Shaping a minibinder against a phage XkdN-like protein

A tyrosine on one of the target's helices is the landmark of this site, with a strand and several charged side chains nearby. The target is a phage XkdN-like protein, possibly just one domain of it, and the binder is a 65-residue miniprotein. All structures and outcomes here are computed, and none has been confirmed by experiment.

Target sequence: MTEDEKKATVRKYENDILGGLMAAAAYKTDAEEAVPIEIKRNGAVVLSFRIRPMGEDEYLKCKKDNTNYKRNKQLGTRVAESVDAARYRAQLIYEATVEEDRDKIWDNRDAWKNLNVLNGTDLVEVVLKSGEKDEILAKLDEISGYQPTMEDVAKN

Starting binder: SSKREVEAVVRRLGRRGRRAARFFLIRFPFLSYEDDPGESGDAARIRRLALRRFRARMRPYLPNQ

Here is the predicted structure of the unmutated complex.
């Protein structure tokens, strides 16, 4: 094996590793990682969309976007005081919805006008029932690589 | 409050339990903070459900479990 052939072999191997890393990192946009959600009312599907896995950085962004900060007079800095639980959950669903479906459904400007909301997160909040959001978020946790809860194991 | 109840559970956890709690709280960060006075009425239900799930998830890590 010539020196040039050895170098070519090493570069191929290195490219296969990079290809594997890039494929693994694509989970947010990989169509095979997305799962369908169906919203049923009175036995009929009224809304259907797909959610995809979210990374820790995306959960933290949603937390930050819904955190209320107050000034700590003793430290002279701002300190996180509370997190708006309902809006945080709605934003998770908004962000987790695959871009194509989010554009058509949550960013639908006619829906914003008719339902008197100013953004997609608020649309999620007014459209979905509390229990529907619970089920969507449980599925989101599952596909994002979180282990089943003890509740799942201890079903009664 | 949910913050106080979470803190009470965390104090009873060992190192593995505290790591599991951190993983759980990434998804339910509002449990680590006080209630927001402007929250909707649904927020109380959300926090109660999340707290119940937190306790169930931490149960294997508690003493005498």

That tyrosine is the target's Y88. The binder approaches it with its second helix and the following loop, while its third helix lies near the target's A86, R89 and S130. Each variant is built on, and compared with, the working design, meaning the best one so far. Swaps always name binder residues.

1. P29W is predicted to be strongly unfavorable for binding. The binder's loop proline rests against the target's K63 and Y88, and with tryptophan there, no reliable complex emerges. A small, rigid ring probably fits this spot and shapes the loop in a way a bulky side chain cannot.

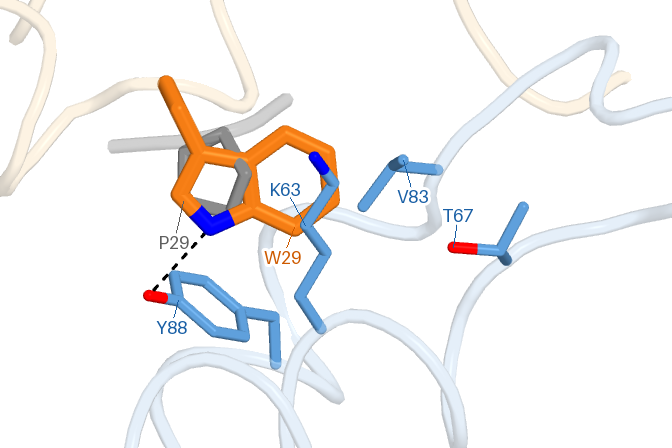
P29W near the target's K63, V83 and Y88, with the old side chain in gray, the new one in orange and target residues in blue. These views use one predicted model apiece and draw its polar contacts as dashes; the text follows the consensus of the predictions, so the two can differ.

2. R52S+R53K seems to enhance predicted affinity, and becomes the working design. Neither third-helix position touches the target consistently, before or after. Elsewhere, the binder's F23 now lies against the target's Y146, and its D36 hydrogen-bonds to the target's S82. The benefit may be indirect, and it cannot be assigned to either swap alone.

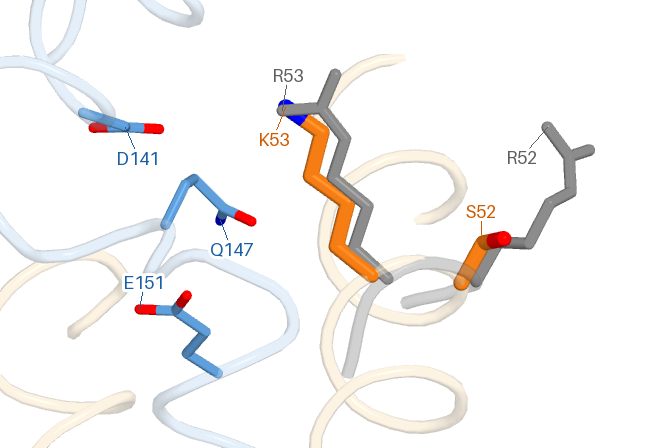
R52S+R53K with the target's D141, Q147 and E151.

3. I46M appears to impair modelled binding severely. The third-helix isoleucine sits against the target's A86 and R89, whereas the methionine variant has no dependable placement. Both side chains are hydrophobic, so shape is the likely issue: isoleucine is compact and branched, methionine longer and more flexible.

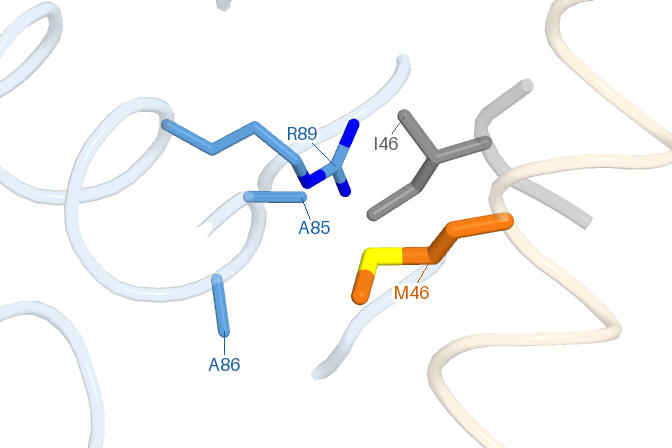
I46M beside the target's A85, A86 and R89.

4. Swapping in D42K is expected to leave a much weaker binder. The aspartate, also on the third helix, hydrogen-bonds to the target's S130. With lysine, the binding mode becomes uncertain. Lysine reverses the charge and cannot accept a hydrogen bond from the serine hydroxyl, which may explain the loss.

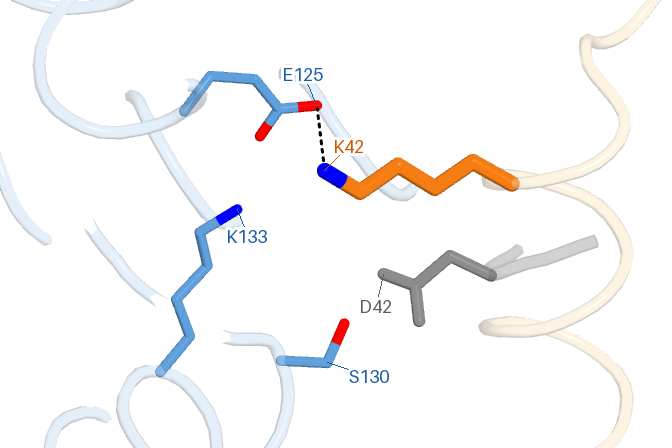
D42K with the target's E125, S130 and K133.

5. For P37S+E39L, the predicted effect on binding is highly unfavorable. In the binder's loop, P37 has no lasting contact and E39 only grazes the target's V83; neither replacement engages the target. The binder shifts, with F30 leaving the target's V83 and Y88, and R27 losing a backbone hydrogen bond to Y88. Its I26 picks up a backbone bond to Y88 and reaches the target's L60, while P29 meets V83, but this apparently does not compensate. Either swap could be responsible.

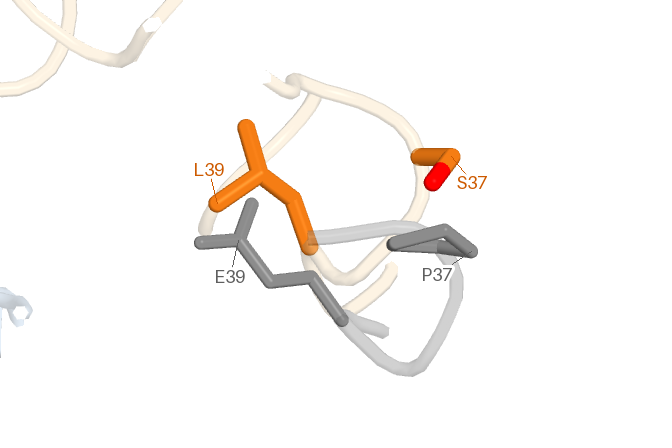
P37S+E39L, with the old binder laid onto the new pose and no target residue close enough to draw.

6. R27H seems to diminish computed affinity sharply. This second-helix arginine lies along the target's Y59, D141 and Y146, forms a salt bridge with D141 and makes the backbone bond to Y88. The histidine variant cannot be placed with confidence. Being shorter and mostly uncharged, histidine presumably cannot both cover the tyrosines and pair with the aspartate.

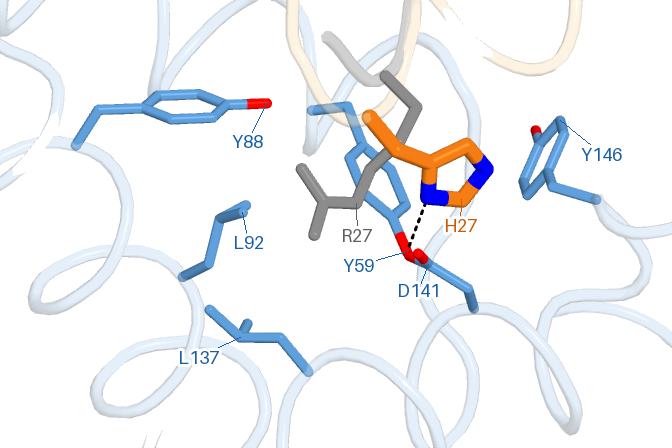
R27H among the target's Y59, Y88, D141 and Y146.

7. P29L appears to do major harm to predicted binding. The proline's fit against the target's K63 and Y88 again gives way to an uncertain complex. Leucine is far smaller than tryptophan yet also fares badly, which suggests that proline's compactness or its restraint of the backbone matters more than hydrophobicity.

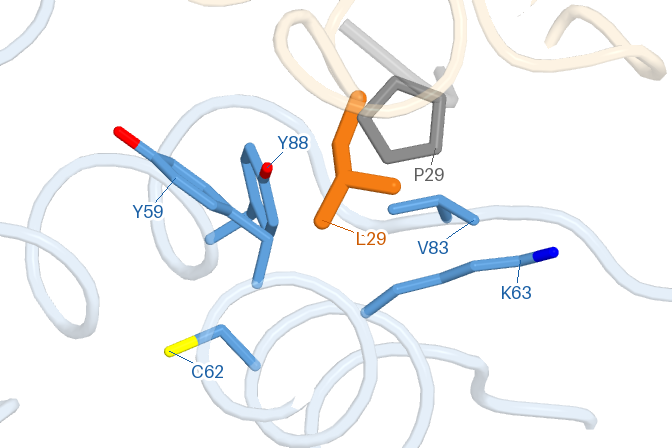
P29L laid onto the earlier design's pose, near the target's Y59, K63, V83 and Y88.

8. With F23D swapped in, the binder is expected to hold the target far more weakly. The second-helix phenylalanine leans on the target's Y146, and the aspartate variant finds no convincing way to sit. A short, charged group is probably a poor substitute for one aromatic ring meeting another.

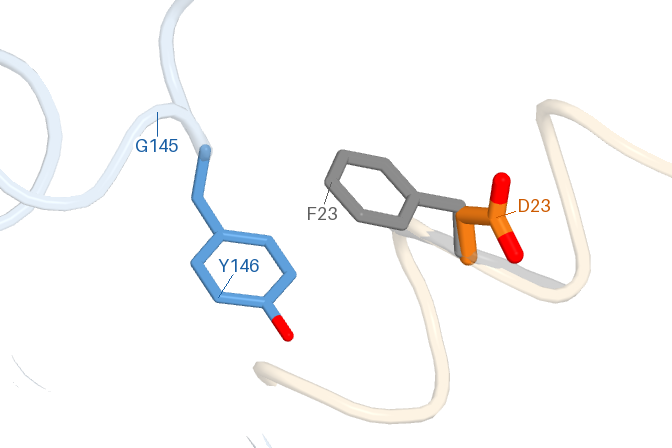
F23D laid onto the earlier design's pose, beside the target's G145 and Y146.

9. R57E comes out as favorable for predicted binding, and joins the working design. The third-helix arginine rests on the target's P148, which the glutamate only brushes, while the binder's I26 gains a backbone hydrogen bond to the target's Y88. Easing the positive charge of this arginine-rich helix may help it settle, though the local contacts do not explain the gain.

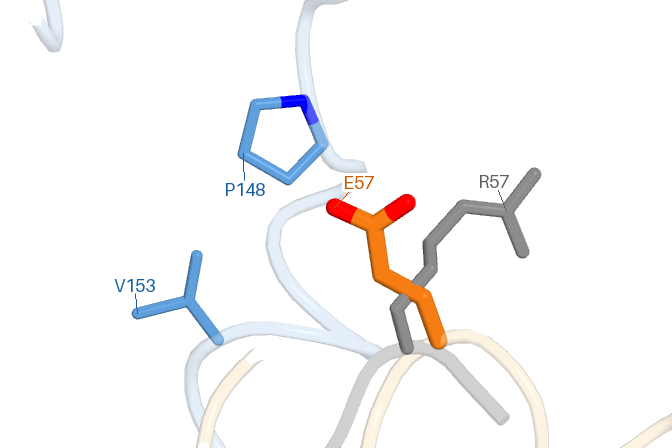
R57E near the target's P148 and V153.

10. I26L seems to cut modelled affinity steeply. The second-helix isoleucine touches the target's E56 and Y59, alongside its backbone bond to Y88. Leucine keeps all of this and also reaches the target's L60 and Y146, while the binder's R22 gains a salt bridge to E56. These contacts do not account for the drop, a reminder that touching more of the target need not make a better design.

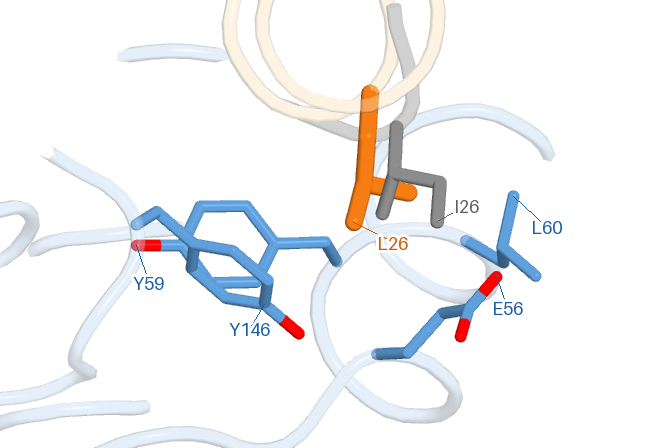
I26L with the target's E56, Y59, L60 and Y146.

11. I26Y+E34Q appears to impair predicted binding heavily. Beforehand, I26 sits against the target's E56 and Y59, and the loop residue E34 skims the target's E81 and S82. Afterward, no trustworthy arrangement is found. Together with the leucine result, this hints that position 26 prefers isoleucine's particular shape, although E34Q may share the blame.

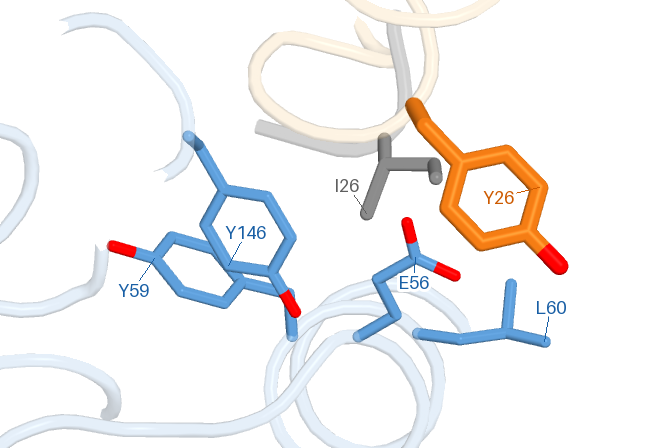
I26Y, from I26Y+E34Q, with the target's E56, Y59, L60 and Y146.

12. Swapping in F23K+A56L is expected to give a weaker binder. Lysine keeps only a glancing contact with the target's Y146, where phenylalanine sits snugly. The binder's position 56, on the third helix, stays clear of the target with either side chain. Losing the aromatic ring is a plausible cause, as with F23D, but the two swaps are not separated here.

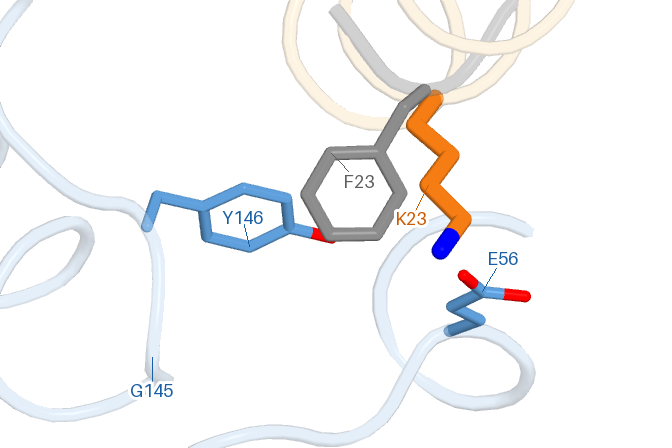
F23K, from F23K+A56L, near the target's E56, G145 and Y146.

13. The computed effect of D42V on binding is very unfavorable. Valine has no side-chain group to hydrogen-bond with the target's S130, and the complex becomes ill-defined. Since a positive and a nonpolar replacement both do badly, the common cause is probably the missing carboxylate.

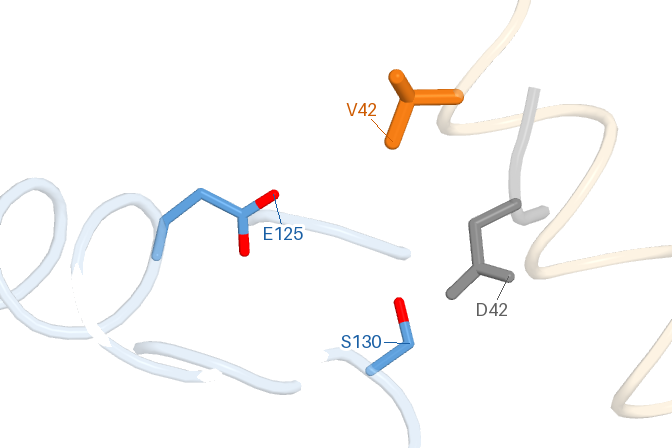
D42V beside the target's E125 and S130.

14. Y33E+R47L seems to lower predicted affinity drastically. The binder's loop tyrosine hydrogen-bonds to the target's K63 and spreads across the strand from A80 to V83. From the third helix, R47 hydrogen-bonds to the backbone of that same V83. The variant has no credible docking position. Glutamate lacks the broad ring and leucine lacks the donor groups, so either swap could loosen the hold on the strand.

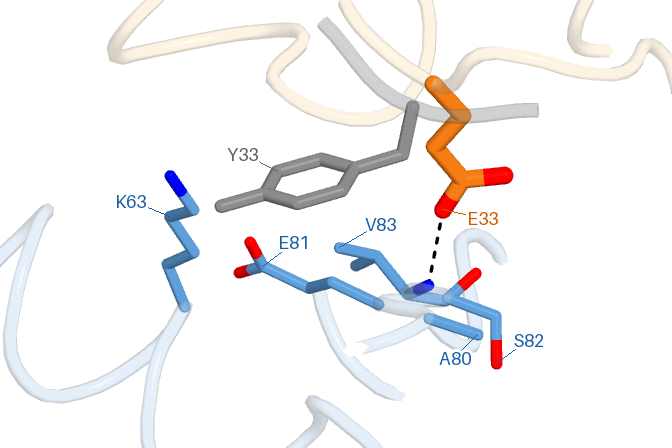
Y33E, from Y33E+R47L, with the target's K63 and A80 to V83.

15. A56S appears to have essentially no effect on predicted binding, and the working design stays as it is. Neither alanine nor serine makes regular contact with the target, which is consistent with a small change away from the interface being tolerated.

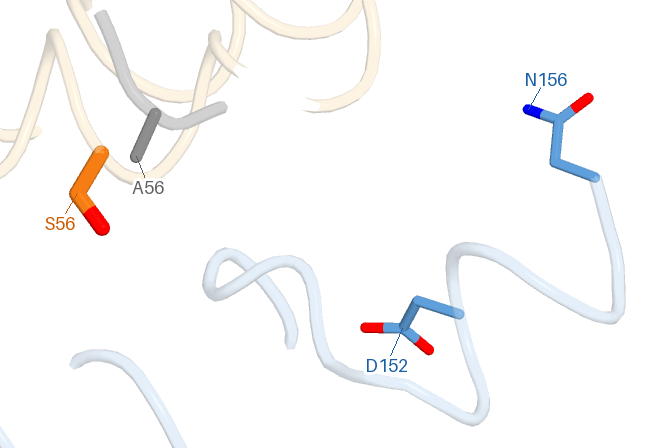
A56S with the target's D152 and N156.

16. Swapping in F28Y is expected to make a stronger binder, and it is carried forward. The loop phenylalanine only grazes the target's Y88 and D141. Tyrosine settles against D141 and hydrogen-bonds to it, although the binder's I26 loses its backbone bond to Y88. The added hydroxyl likely helps by giving the carboxylate a partner while preserving the ring.

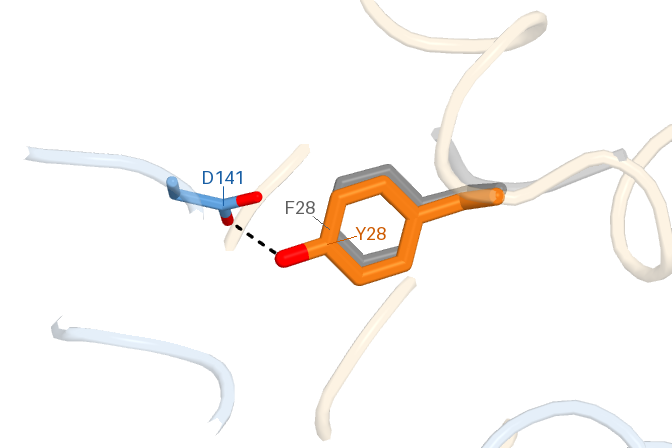
F28Y beside the target's D141.

The best design overall carries F28Y+R52S+R53K+R57E. It is predicted to bind far better than the starting design, with a confidently modelled interface.

Final binder: SSKREVEAVVRRLGRRGRRAARFFLIRYPFLSYEDDPGESGDAARIRRLALSKFRAEMRPYLPNQ

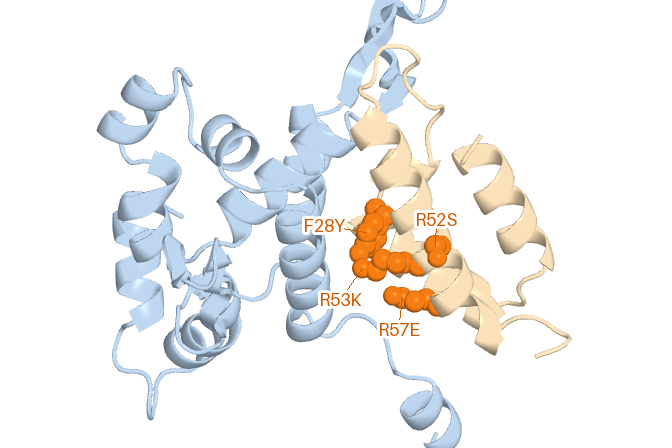
The whole final complex, with the target in pale blue, the binder in pale orange and the side chains that differ from the start as orange spheres.

So what does this target want? The predictions favor a closely fitted core on the binder: isoleucine at 26 against the target's E56 and Y59, proline at 29 against K63 and Y88, and isoleucine at 46 against A86 and R89. They also favor keeping aromatic rings at 23, near the target's Y146, and at 30 and 33, along its strand, with R47 bonding to the strand's backbone. The evidence for 30, 33 and 47 is less direct, since none is changed alone.

Among polar contacts, the predictions favor aspartate at 42 for the target's S130, and hydrogen-bond donors around its D141. In the final complex, the binder's R27 and K53 form salt bridges with D141 and its Y28 adds a hydrogen bond, while its E57 hydrogen-bonds to the target's Y146.

The changes to avoid, by these predictions, are reshaping the core side chains, even conservatively, trading interface rings for charges, and removing R27 or D42. The loop around 37 and 39 also calls for caution. The room for improvement appears to lie at the edges of the interface.